This site on a DUF1902 domain-containing protein from Streptosporangiaceae poses a mixed chemical problem. Its helical, strand and loop segments present nonpolar side chains among charges, hydroxyls and backbone groups, and an antibody Fv must cover the greasy parts without stranding the polar ones. All structures and effects on binding described here are computed predictions, not laboratory measurements.

Target: MTAHRLTFKVTRSRALDTGEDVWVALAVGAPGSVSGESLAELVEEVEAVKHFCLGLPKETPVSVEYVYELPGLPQDVLTSYRRERAHLDESARAIAVRLREAGLSERDSAMLLDVPESRTDLLERSA

Starting Fv: VH: QVQLVESGPGRVKPSQTLSLTCTVSGDSISKNRRIWNWIRQPAGKELEWIGRIFANGFPQYNPSLKSRVTISVDRSKNEFSLTLNSVTAADTAVYFCGRFVPQKGINYWGQGTLVTVSS VL: AIQMTQSPSTLSASVGDRVTITCRASQDIYSYFAWYQQKPGKAPKLLIYDADSLESGVPTRFSGSGSGTEFTLTISSLQPDDFASYYCQQYRRSVTFGRGTKVEIK

Backbone model:
């Protein structure tokens, strides 16, 4: 299956009908605009329209990237933070594989990696 | 109930600019999953899509018209508009506005307004 | 741009007839496809969306079928109210209407 990516630029704006501040997402390089009162609602709305935005069947896997534009936060700070976290998680998964091959329990592996045991996404084999 | 109403001059001289407004009631032009369209139909002829605009102001135009067309939104008035430059007699048509919902088509239409291009 | 080829352009039929109208897309549009009915002097009315889903309030004698590039509107038993023009529409990328089919009384 071909991997498809869609980027949304996310900002704060004022809703015409309620006067409340809302999150607004604009598709980059594709048609699409949604809003939500919370980021959780915004993500639900994006997921509901992402296939339409790309002109793809509903069963097609689509990866969504969010780029946040917030007053008082330089554009690259949040992006860099999330990228660094993803890099650390990837390293932790690689180390966890070696620890499991060495016979260590998930509990001991979690201690060595300095992560909670609840991070099963890091400690277990990738699906 | 959702209602769309086209308004603008019924007659435009050749080479001038046609301007129309669609006023939306019973819905908000800023709401999710809504895309606002302009369509036209010359007398006795086929429907022709002119273009559409998303709530955030992102437009998309029929390639055959895009050099002459502008669609915009006015969120404070709950309206969207059409501007067509350099009109000719070929632009004489009934002009419709319509609300598109993704994966459902245009489910609300205005009643249409006739625009005649003549000297 | 995606082209829509609609046929026939004109169709003469009698009340009670089974009527079939077709549209062919120049590219795969999956099920991003709709049918409209238009009577003289009126705005078009949505009949079928998502290729085969009946719009609320539309009689069940109307049905849509097809996916990909070939789509069909069927009226199982034509009624007097059904003499009108019918337009297909793709909405996968931008919007394109077919040229229409006028269904006339025979």
């Amino acid at each position: 299956m071909t991997a498809h990516r869609l980027t949304f630029k996310v900002t704060r704006s004022r809703a015409l009908d309620t006067g409340e501040d809302v999150w607004v997402a604009l598709a980059v390089g594709a048609p699409g605009s949604v809003s939500g009162e919370s980021l959780a609602e915004l993500v639900e709305e994006v997921e509901a329209v992402k296939h339409f935005c790309l002109g793809l069947p509903k069963e097609t896997p689509v990866s969504v990237e969010y780029v946040y534009e917030l007053p008082g936060l330089p554009q690259d700070v949040l992006t860099s933070y999330r990228r660094e976290r993803a890099h650390l998680d990837e390293s932790a998964r690689a180390i966890a594989v070696r620890l499991r091959e060495a016979g260590l329990s998930e509990r001991d592996s979690a201690m060595l990696l300095d992560v909670p045991e609840s991070r099963t996404d890091l400690l277990e084999r990738s699906a | 109930q959702v209602q769309l109403v086209e308004s603008g001059p019924g007659r435009v001289k050749p080479s001038q600019t046609l301007s129309l407004t669609c006023t939306v009631s019973g819905d908000s032009i800023s709401k999710n999953r809504r895309i606002w369209n302009w369509i036209r139909q010359p007398a006795g002829k086929e429907l022709e899509w002119i273009g559409r605009i998303f709530a955030n102001g992102f437009p998309q135009y029929n390639p055959s018209l895009k050099s002459r067309v502008t669609i915009s939104v006015d969120r404070s008035k709950n309206e969207f508009s059409l501007t067509l430059n350099s009109v000719t007699a070929a632009d004489t048509a009934v002009y419709f506005c319509g609300r598109f919902v993704p994966q459902k088509g245009i489910n609300y239409w205005g009643q249409g307004t006739l625009v005649t291009v003549s000297s | 741009a995606i082209q829509m080829t609609q046929s026939p352009s004109t169709l003469s039929a009698s009340v009670g007839d089974r009527v079939t109208i077709t549209c062919r897309a120049s590219q795969d549009i999956y099920s991003y496809f709709a049918w409209y009915q238009q009577k003289p002097g009126k705005a078009p009315k949505l009949l079928i969306y998502d290729a085969d889903s009946l719009e609320s309030g539309v009689p069940t004698r109307f049905s849509g079928s097809g996916s990909g590039t070939e789509f069909t509107l069927t009226i199982s038993s034509l009624q007097p109210d059904d003499f009108a023009s019918y337009y297909c529409q793709q909405y996968r990328r931008s919007v394109t209407f077919g040229r229409g089919t006028k269904v006339e009384i025979k």

Numbering is sequential along each chain, not by antibody convention. Each trial modifies the parent, the best design so far.

## Trial 1: Heavy-chain 103

Heavy-chain Gln103, in CDR-H3, hydrogen-bonds to target Lys58. Is tyrosine in its place harmful or helpful?

Result: Helpful, by prediction, and this becomes the parent. Tyrosine packs against target Val49, His51, Phe52 and Lys58 and hydrogen-bonds to the backbone of Ala48, His51 and Phe52. Its ring probably covers nonpolar surface that glutamine leaves open.

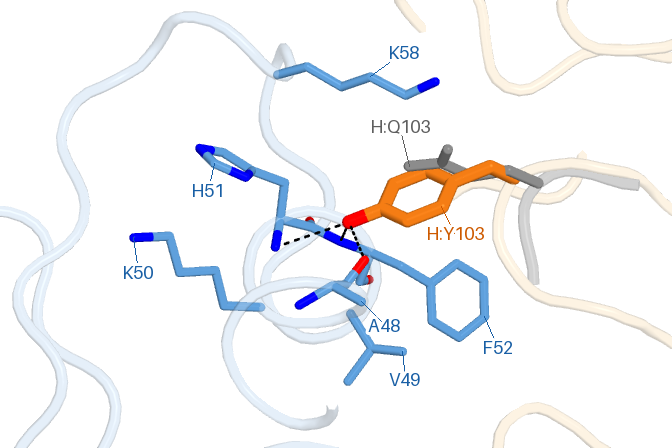
Tyrosine (orange) in place of heavy-chain Gln103 (gray), with target Val49, His51, Phe52 and Lys58 (blue). In every panel, a dashed line is a polar contact in that particular model; some don't hold up in repeat predictions, and the text doesn't count them.

## Trial 2: Heavy-chain 32

Heavy-chain Asn32, in CDR-H1, touches target Val34, Ser35 and Glu45 and hydrogen-bonds to the Ser35 backbone. Does tyrosine in its place enhance affinity?

Result: No, predicted affinity is greatly diminished. Tyrosine still meets target Val34 and Ser35 but loses Glu45 and the hydrogen bond, suggesting a poor fit for a bulky ring.

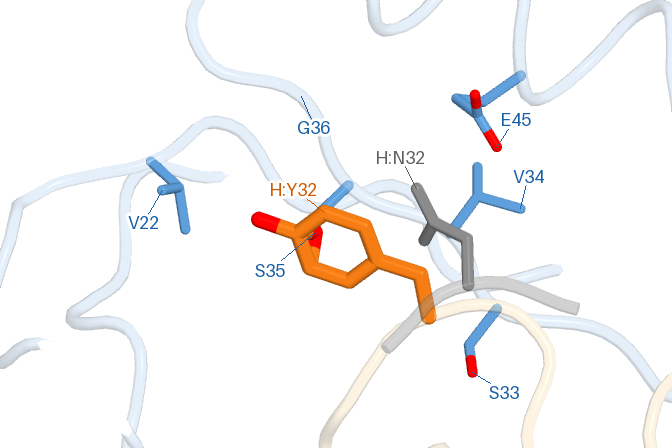
Tyrosine in place of heavy-chain Asn32, with target Val34, Ser35 and Glu45.

## Trial 3: Light-chain 32

Light-chain Tyr32, in CDR-L1, lies against target Phe52, Gly55 and Leu56 and hydrogen-bonds to the His51 and Leu56 backbone. Would leucine in its place make binding worse or better?

Result: Far worse, as modelled. Leucine reaches only target Gly55, apparently replacing neither the ring's packing nor its polar contacts.

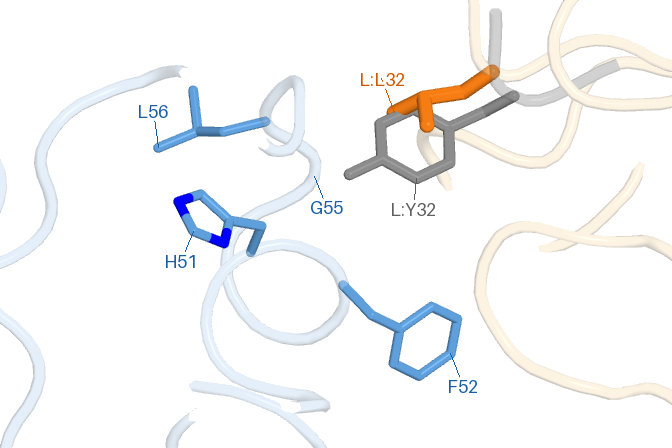
Leucine in place of light-chain Tyr32, with target Phe52, Gly55 and Leu56.

## Trial 4: Heavy-chain 103

Suppose asparagine stands in place of heavy-chain Tyr103, which covers target Val49, His51, Phe52 and Lys58. What happens to binding?

Result: It is predicted to weaken. Asparagine touches only target Lys58, probably being too small to cover the helix.

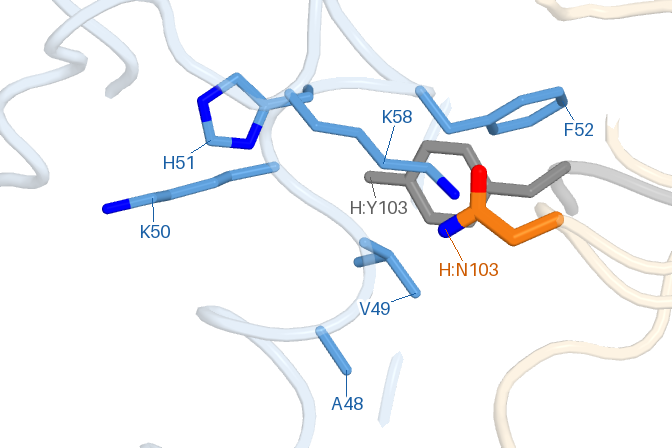
Asparagine in place of heavy-chain Tyr103, with target His51, Phe52 and Lys58.

## Trial 5: Light-chain 32

Light-chain Tyr32 spans target Phe52, Gly55 and Leu56. Is glycine in its place cause for worry?

Result: Yes, binding is predicted to worsen. Glycine only grazes target Gly55, and light-chain Arg93 loses its hydrogen bond to the target Leu54 backbone. The contacts do not explain why leucine costs more.

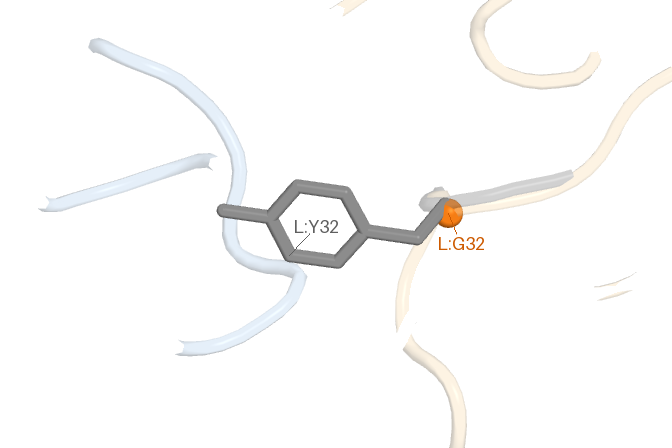
Glycine in place of light-chain Tyr32, with the parent laid onto the new pose and no target residue near enough to draw.

## Trial 6: Both chains

Heavy-chain Arg33 forms a salt bridge with target Glu45, while heavy-chain Ser28 and Gln60 skim target Asp17 and Pro31, respectively. Light-chain Tyr30 rests on target Pro57. Are asparagine, leucine and lysine in place of heavy-chain Ser28, Arg33 and Gln60, plus phenylalanine in place of light-chain Tyr30, harmful or helpful?

Result: Very harmful, by prediction, and no reliable pose emerges. Losing the salt bridge may contribute, but no substitution is tested alone.

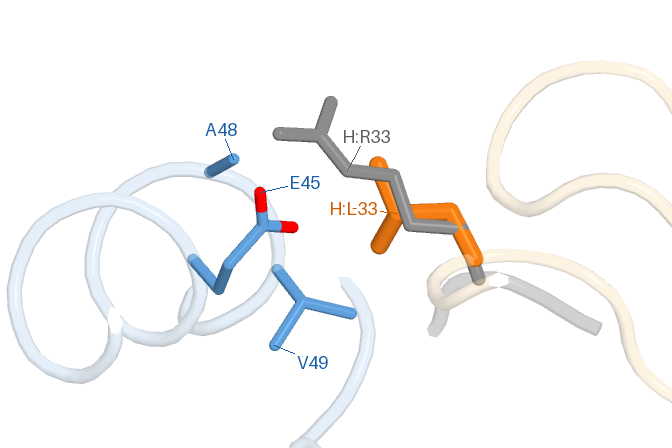
Leucine in place of heavy-chain Arg33, with target Glu45, Ala48 and Val49.

## Trial 7: Both chains

Heavy-chain Asn32 bonds to the target Ser35 backbone. Light-chain Tyr30 contacts target Pro57, light-chain Asp50 pairs with target Lys58, and light-chain Tyr91 brushes target Phe52. Does aspartate in place of Asn32, with arginine, leucine and phenylalanine in place of those light-chain residues, respectively, enhance affinity?

Result: No, computed affinity is sharply diminished. The pose is too uncertain to read, though aspartate could be repelled by target Glu45.

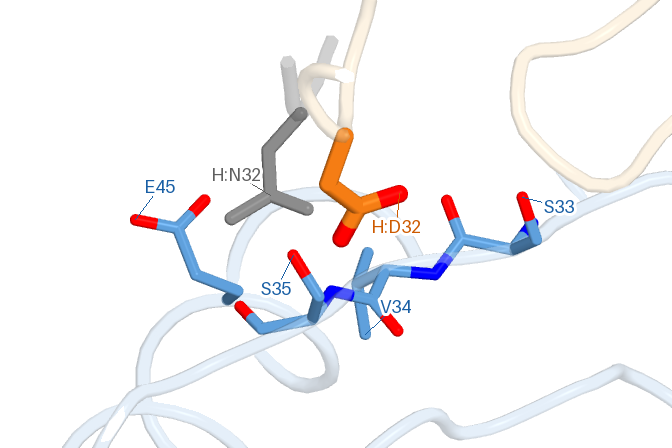
Aspartate in place of heavy-chain Asn32, laid onto the parent's pose, with target Ser35 and Glu45.

## Trial 8: Both chains

Heavy-chain Tyr103 covers the target helix, whereas light-chain Ile29, Ser31 and Ser94 make no lasting target contact. Would glutamine in place of Tyr103, with valine, lysine and glutamine in place of the other three, respectively, make binding worse or better?

Result: Much worse, in the model. Heavy-chain Gln103 keeps only target Lys58, and the light-chain replacements remain unengaged. Losing the ring probably matters, but may not explain the whole drop.

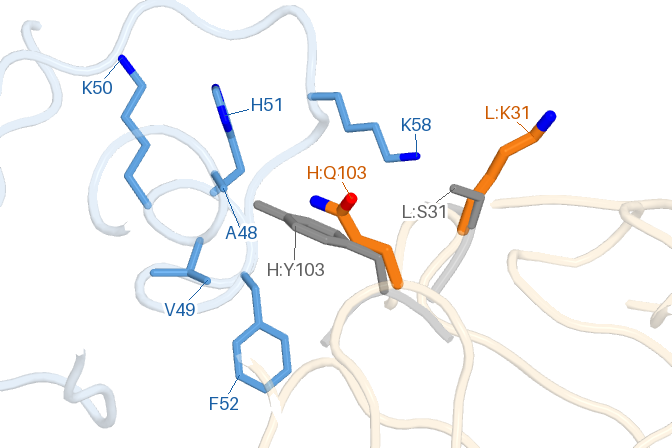
Glutamine in place of heavy-chain Tyr103 and lysine in place of light-chain Ser31, with target Phe52 and Lys58.

## Trial 9: Heavy-chain 103

Suppose phenylalanine stands in place of heavy-chain Tyr103, which hydrogen-bonds to the backbone of target Ala48, His51 and Phe52. What happens to binding?

Result: Little change is predicted, and the parent stays. The hydrogen bonds disappear, but packing against target His51, Phe52 and Lys58 survives, suggesting that the ring supplies most of the benefit.

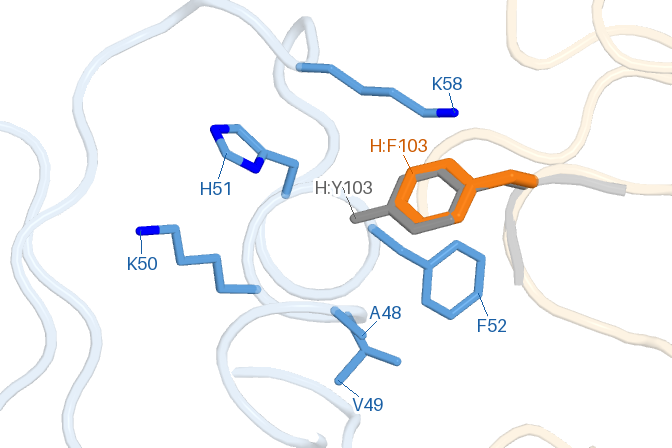
Phenylalanine in place of heavy-chain Tyr103, with target His51, Phe52 and Lys58.

## Trial 10: Heavy-chain 56

Heavy-chain Asn56, in CDR-H2, sits against target Leu26 and Ser33. Should glutamate in its place worry us?

Result: No, it is expected to enhance binding, and this becomes the parent. Glutamate contacts target Val24 and Ser33 through Ser35, hydrogen-bonding to both serines and the Ser35 backbone. Its longer reach likely brings the carboxylate to these donors.

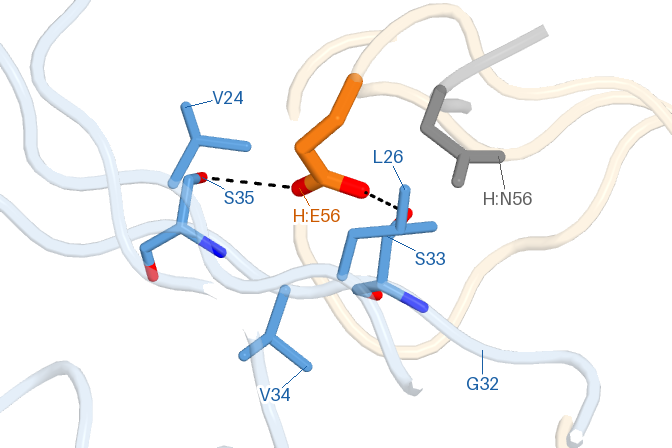
Glutamate in place of heavy-chain Asn56, with target Val24, Ser33 and Ser35.

## Trial 11: Light-chain 32

Light-chain Tyr32 meets target Phe52 and bonds to the His51 and Leu56 backbone. Is asparagine in its place harmful or helpful?

Result: Neither, by prediction, so tyrosine stays. Asparagine hydrogen-bonds to the target Gly55 backbone, while heavy-chain Phe54 picks up target Phe52 and light-chain Tyr30 picks up target Leu56. These gains may offset the missing ring.

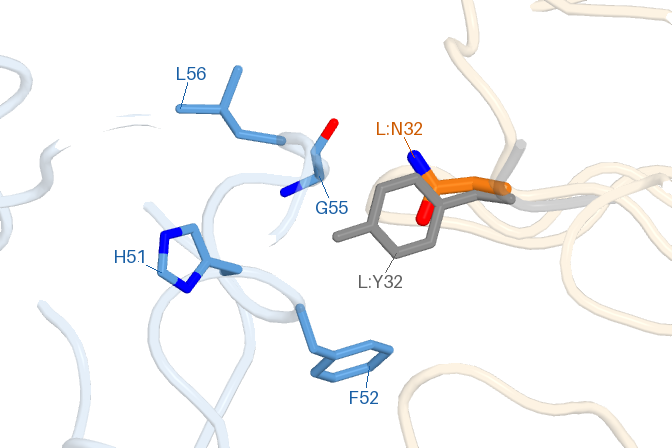
Asparagine in place of light-chain Tyr32, with target Phe52, Gly55 and Leu56.

## Trial 12: Light-chain 50

In this parent, light-chain Asp50 of CDR-L2 only grazes target Lys58. Does serine in its place enhance affinity?

Result: No, predicted affinity is comparable, and aspartate stays. Serine makes no stable target contact, but there is apparently little to lose.

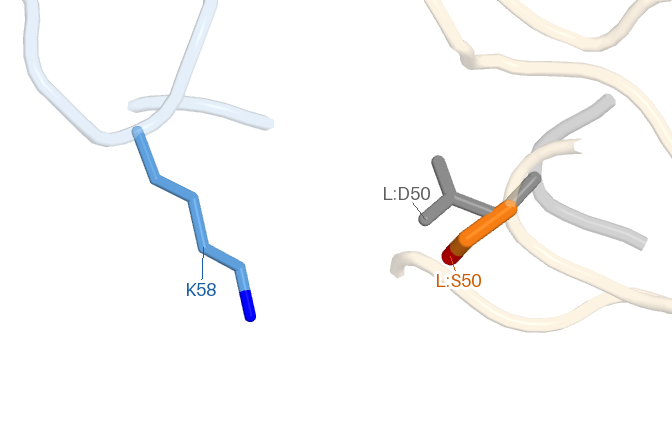
Serine in place of light-chain Asp50, with target Lys58.

## Trial 13: Both chains

Heavy-chain Glu56 bonds to target Ser33 and Ser35, heavy-chain Tyr103 and light-chain Tyr32 meet target Phe52, and light-chain Arg93 bonds to the target backbone at Gly29 and Leu54. Would glutamine, phenylalanine, glutamate and serine in place of these four binder residues, respectively, make binding worse or better?

Result: Far worse, as computed, with no trustworthy pose. Phenylalanine alone is tolerated in an earlier parent, so suspicion falls on the other substitutions or the combination.

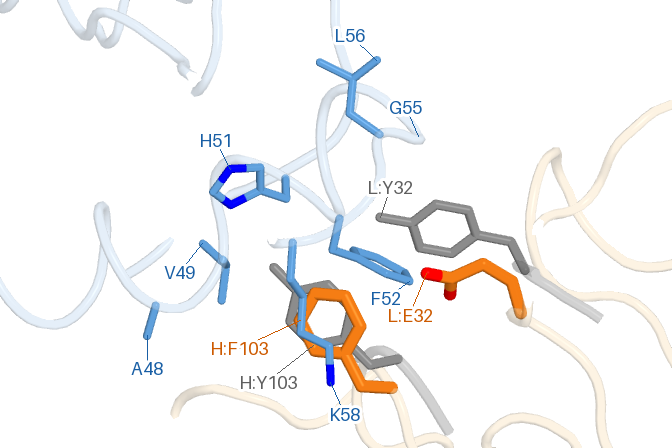
Phenylalanine in place of heavy-chain Tyr103 and glutamate in place of light-chain Tyr32, with target His51, Phe52 and Leu56.

## Trial 14: Light-chain 32

Suppose phenylalanine stands in place of light-chain Tyr32, which hydrogen-bonds to the target backbone at His51 and Leu56. What happens to binding?

Result: The model shows little change, and tyrosine stays. The ring still lies against target Phe52, Gly55 and Leu56, so the hydroxyl seems dispensable.

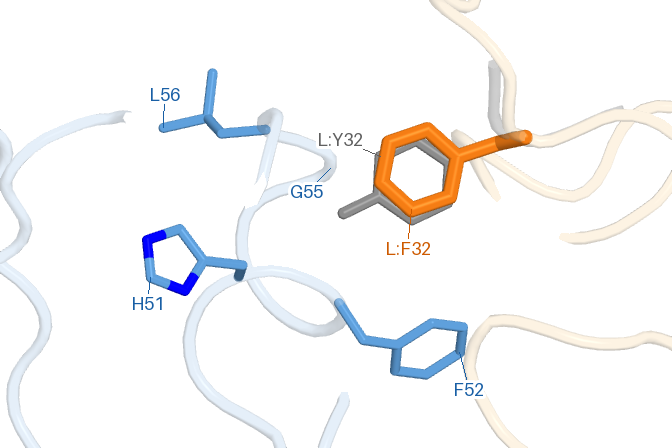
Phenylalanine in place of light-chain Tyr32, with target Phe52, Gly55 and Leu56.

## Trial 15: Both chains

Heavy-chain Phe54 rests on target Pro31 and Gly32. Heavy-chain Phe100 and Pro102 touch target Phe52, which light-chain Tyr91 scarcely reaches. Are tryptophan, leucine, valine and aspartate in place of these four binder residues, respectively, cause for worry?

Result: No, binding is predicted to improve, and all four carry forward. Every new residue contacts target Phe52, while tryptophan also adds target Ser33 and valine adds target Val49. A closer fit around Phe52 is plausible, though no single substitution can take the credit.

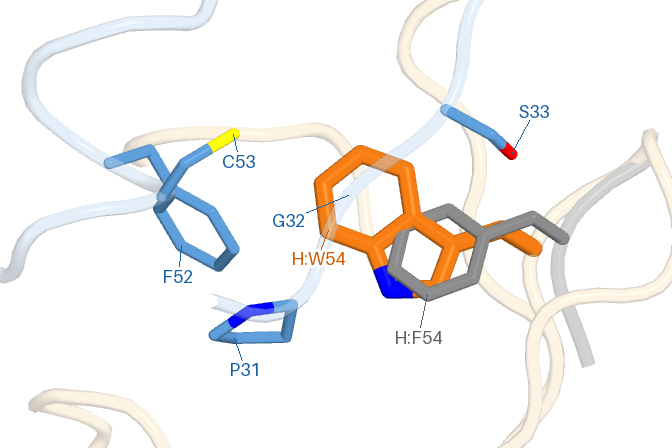
Tryptophan in place of heavy-chain Phe54, with target Pro31, Ser33 and Phe52.

## Trial 16: Light-chain 92

Light-chain Arg92, in CDR-L3, hydrogen-bonds to the target Gly55 backbone. Is glycine in its place harmful or helpful?

Result: Neither, as modelled, and arginine stays. Glycine loses the bond, but light-chain Tyr30 gains target Gly55 and Leu56 and heavy-chain Trp54 gains target Cys53, perhaps compensating.

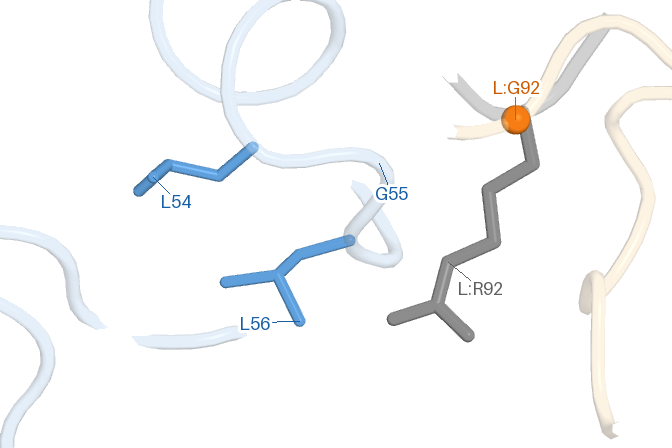
Glycine in place of light-chain Arg92, with target Leu54, Gly55 and Leu56.

## Trial 17: Both chains

Heavy-chain Ile35 touches target Phe52, heavy-chain Phe58 meets target Pro31 and Gly32, heavy-chain Tyr103 covers the target helix, and light-chain Tyr30 contacts target Pro57. Do arginine, leucine, asparagine and leucine in place of these four binder residues, respectively, enhance affinity?

Result: No, predicted affinity falls steeply, and the pose is unresolved. Asparagine is already unfavorable alone, and a charged arginine beside target Phe52 may add to the cost.

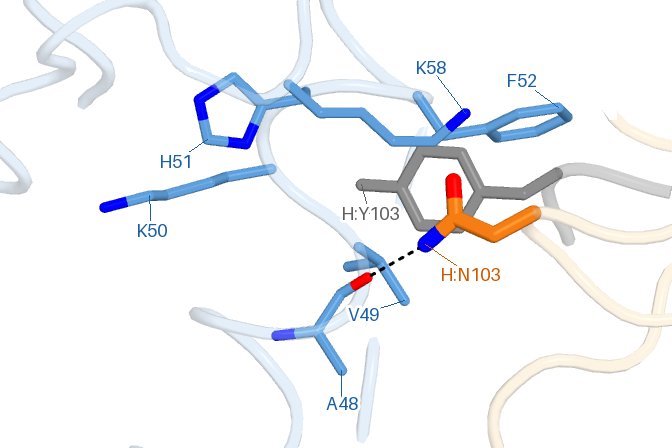
Asparagine in place of heavy-chain Tyr103, with target His51, Phe52 and Lys58.

## What the target wants

The best design comes from trial 15 and is predicted to bind far better than the start. It carries heavy-chain Trp54, Glu56, Leu100, Val102 and Tyr103, and light-chain Asp91.

Final Fv: VH: QVQLVESGPGRVKPSQTLSLTCTVSGDSISKNRRIWNWIRQPAGKELEWIGRIWAEGFPQYNPSLKSRVTISVDRSKNEFSLTLNSVTAADTAVYFCGRLVVYKGINYWGQGTLVTVSS VL: AIQMTQSPSTLSASVGDRVTITCRASQDIYSYFAWYQQKPGKAPKLLIYDADSLESGVPTRFSGSGSGTEFTLTISSLQPDDFASYYCQQDRRSVTFGRGTKVEIK

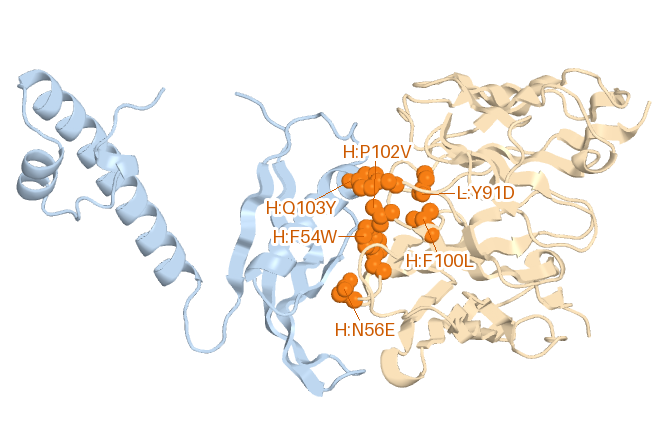
The final complex, with the target pale blue, the binder pale orange and side chains that differ from the start as orange spheres.

The predictions favor surrounding target Phe52 with mostly nonpolar side chains, including tyrosine or phenylalanine at heavy-chain 103. Heavy-chain Trp54, Leu100 and Val102 and light-chain Asp91 are supported only as a set. Along target Ser33 to Ser35, they favor hydrogen-bonding partners: glutamate at heavy-chain 56 and compact asparagine at heavy-chain 32. Light-chain 32 accepts tyrosine, phenylalanine or asparagine, while light-chain 50 and 92 each tolerate a smaller residue.

The predictions argue against short amides at heavy-chain 103, tyrosine at heavy-chain 32, and leucine or glycine at light-chain 32. Keeping the salt bridge from heavy-chain Arg33 to target Glu45 and the nonpolar heavy-chain Ile35 also looks prudent, although neither is tested alone.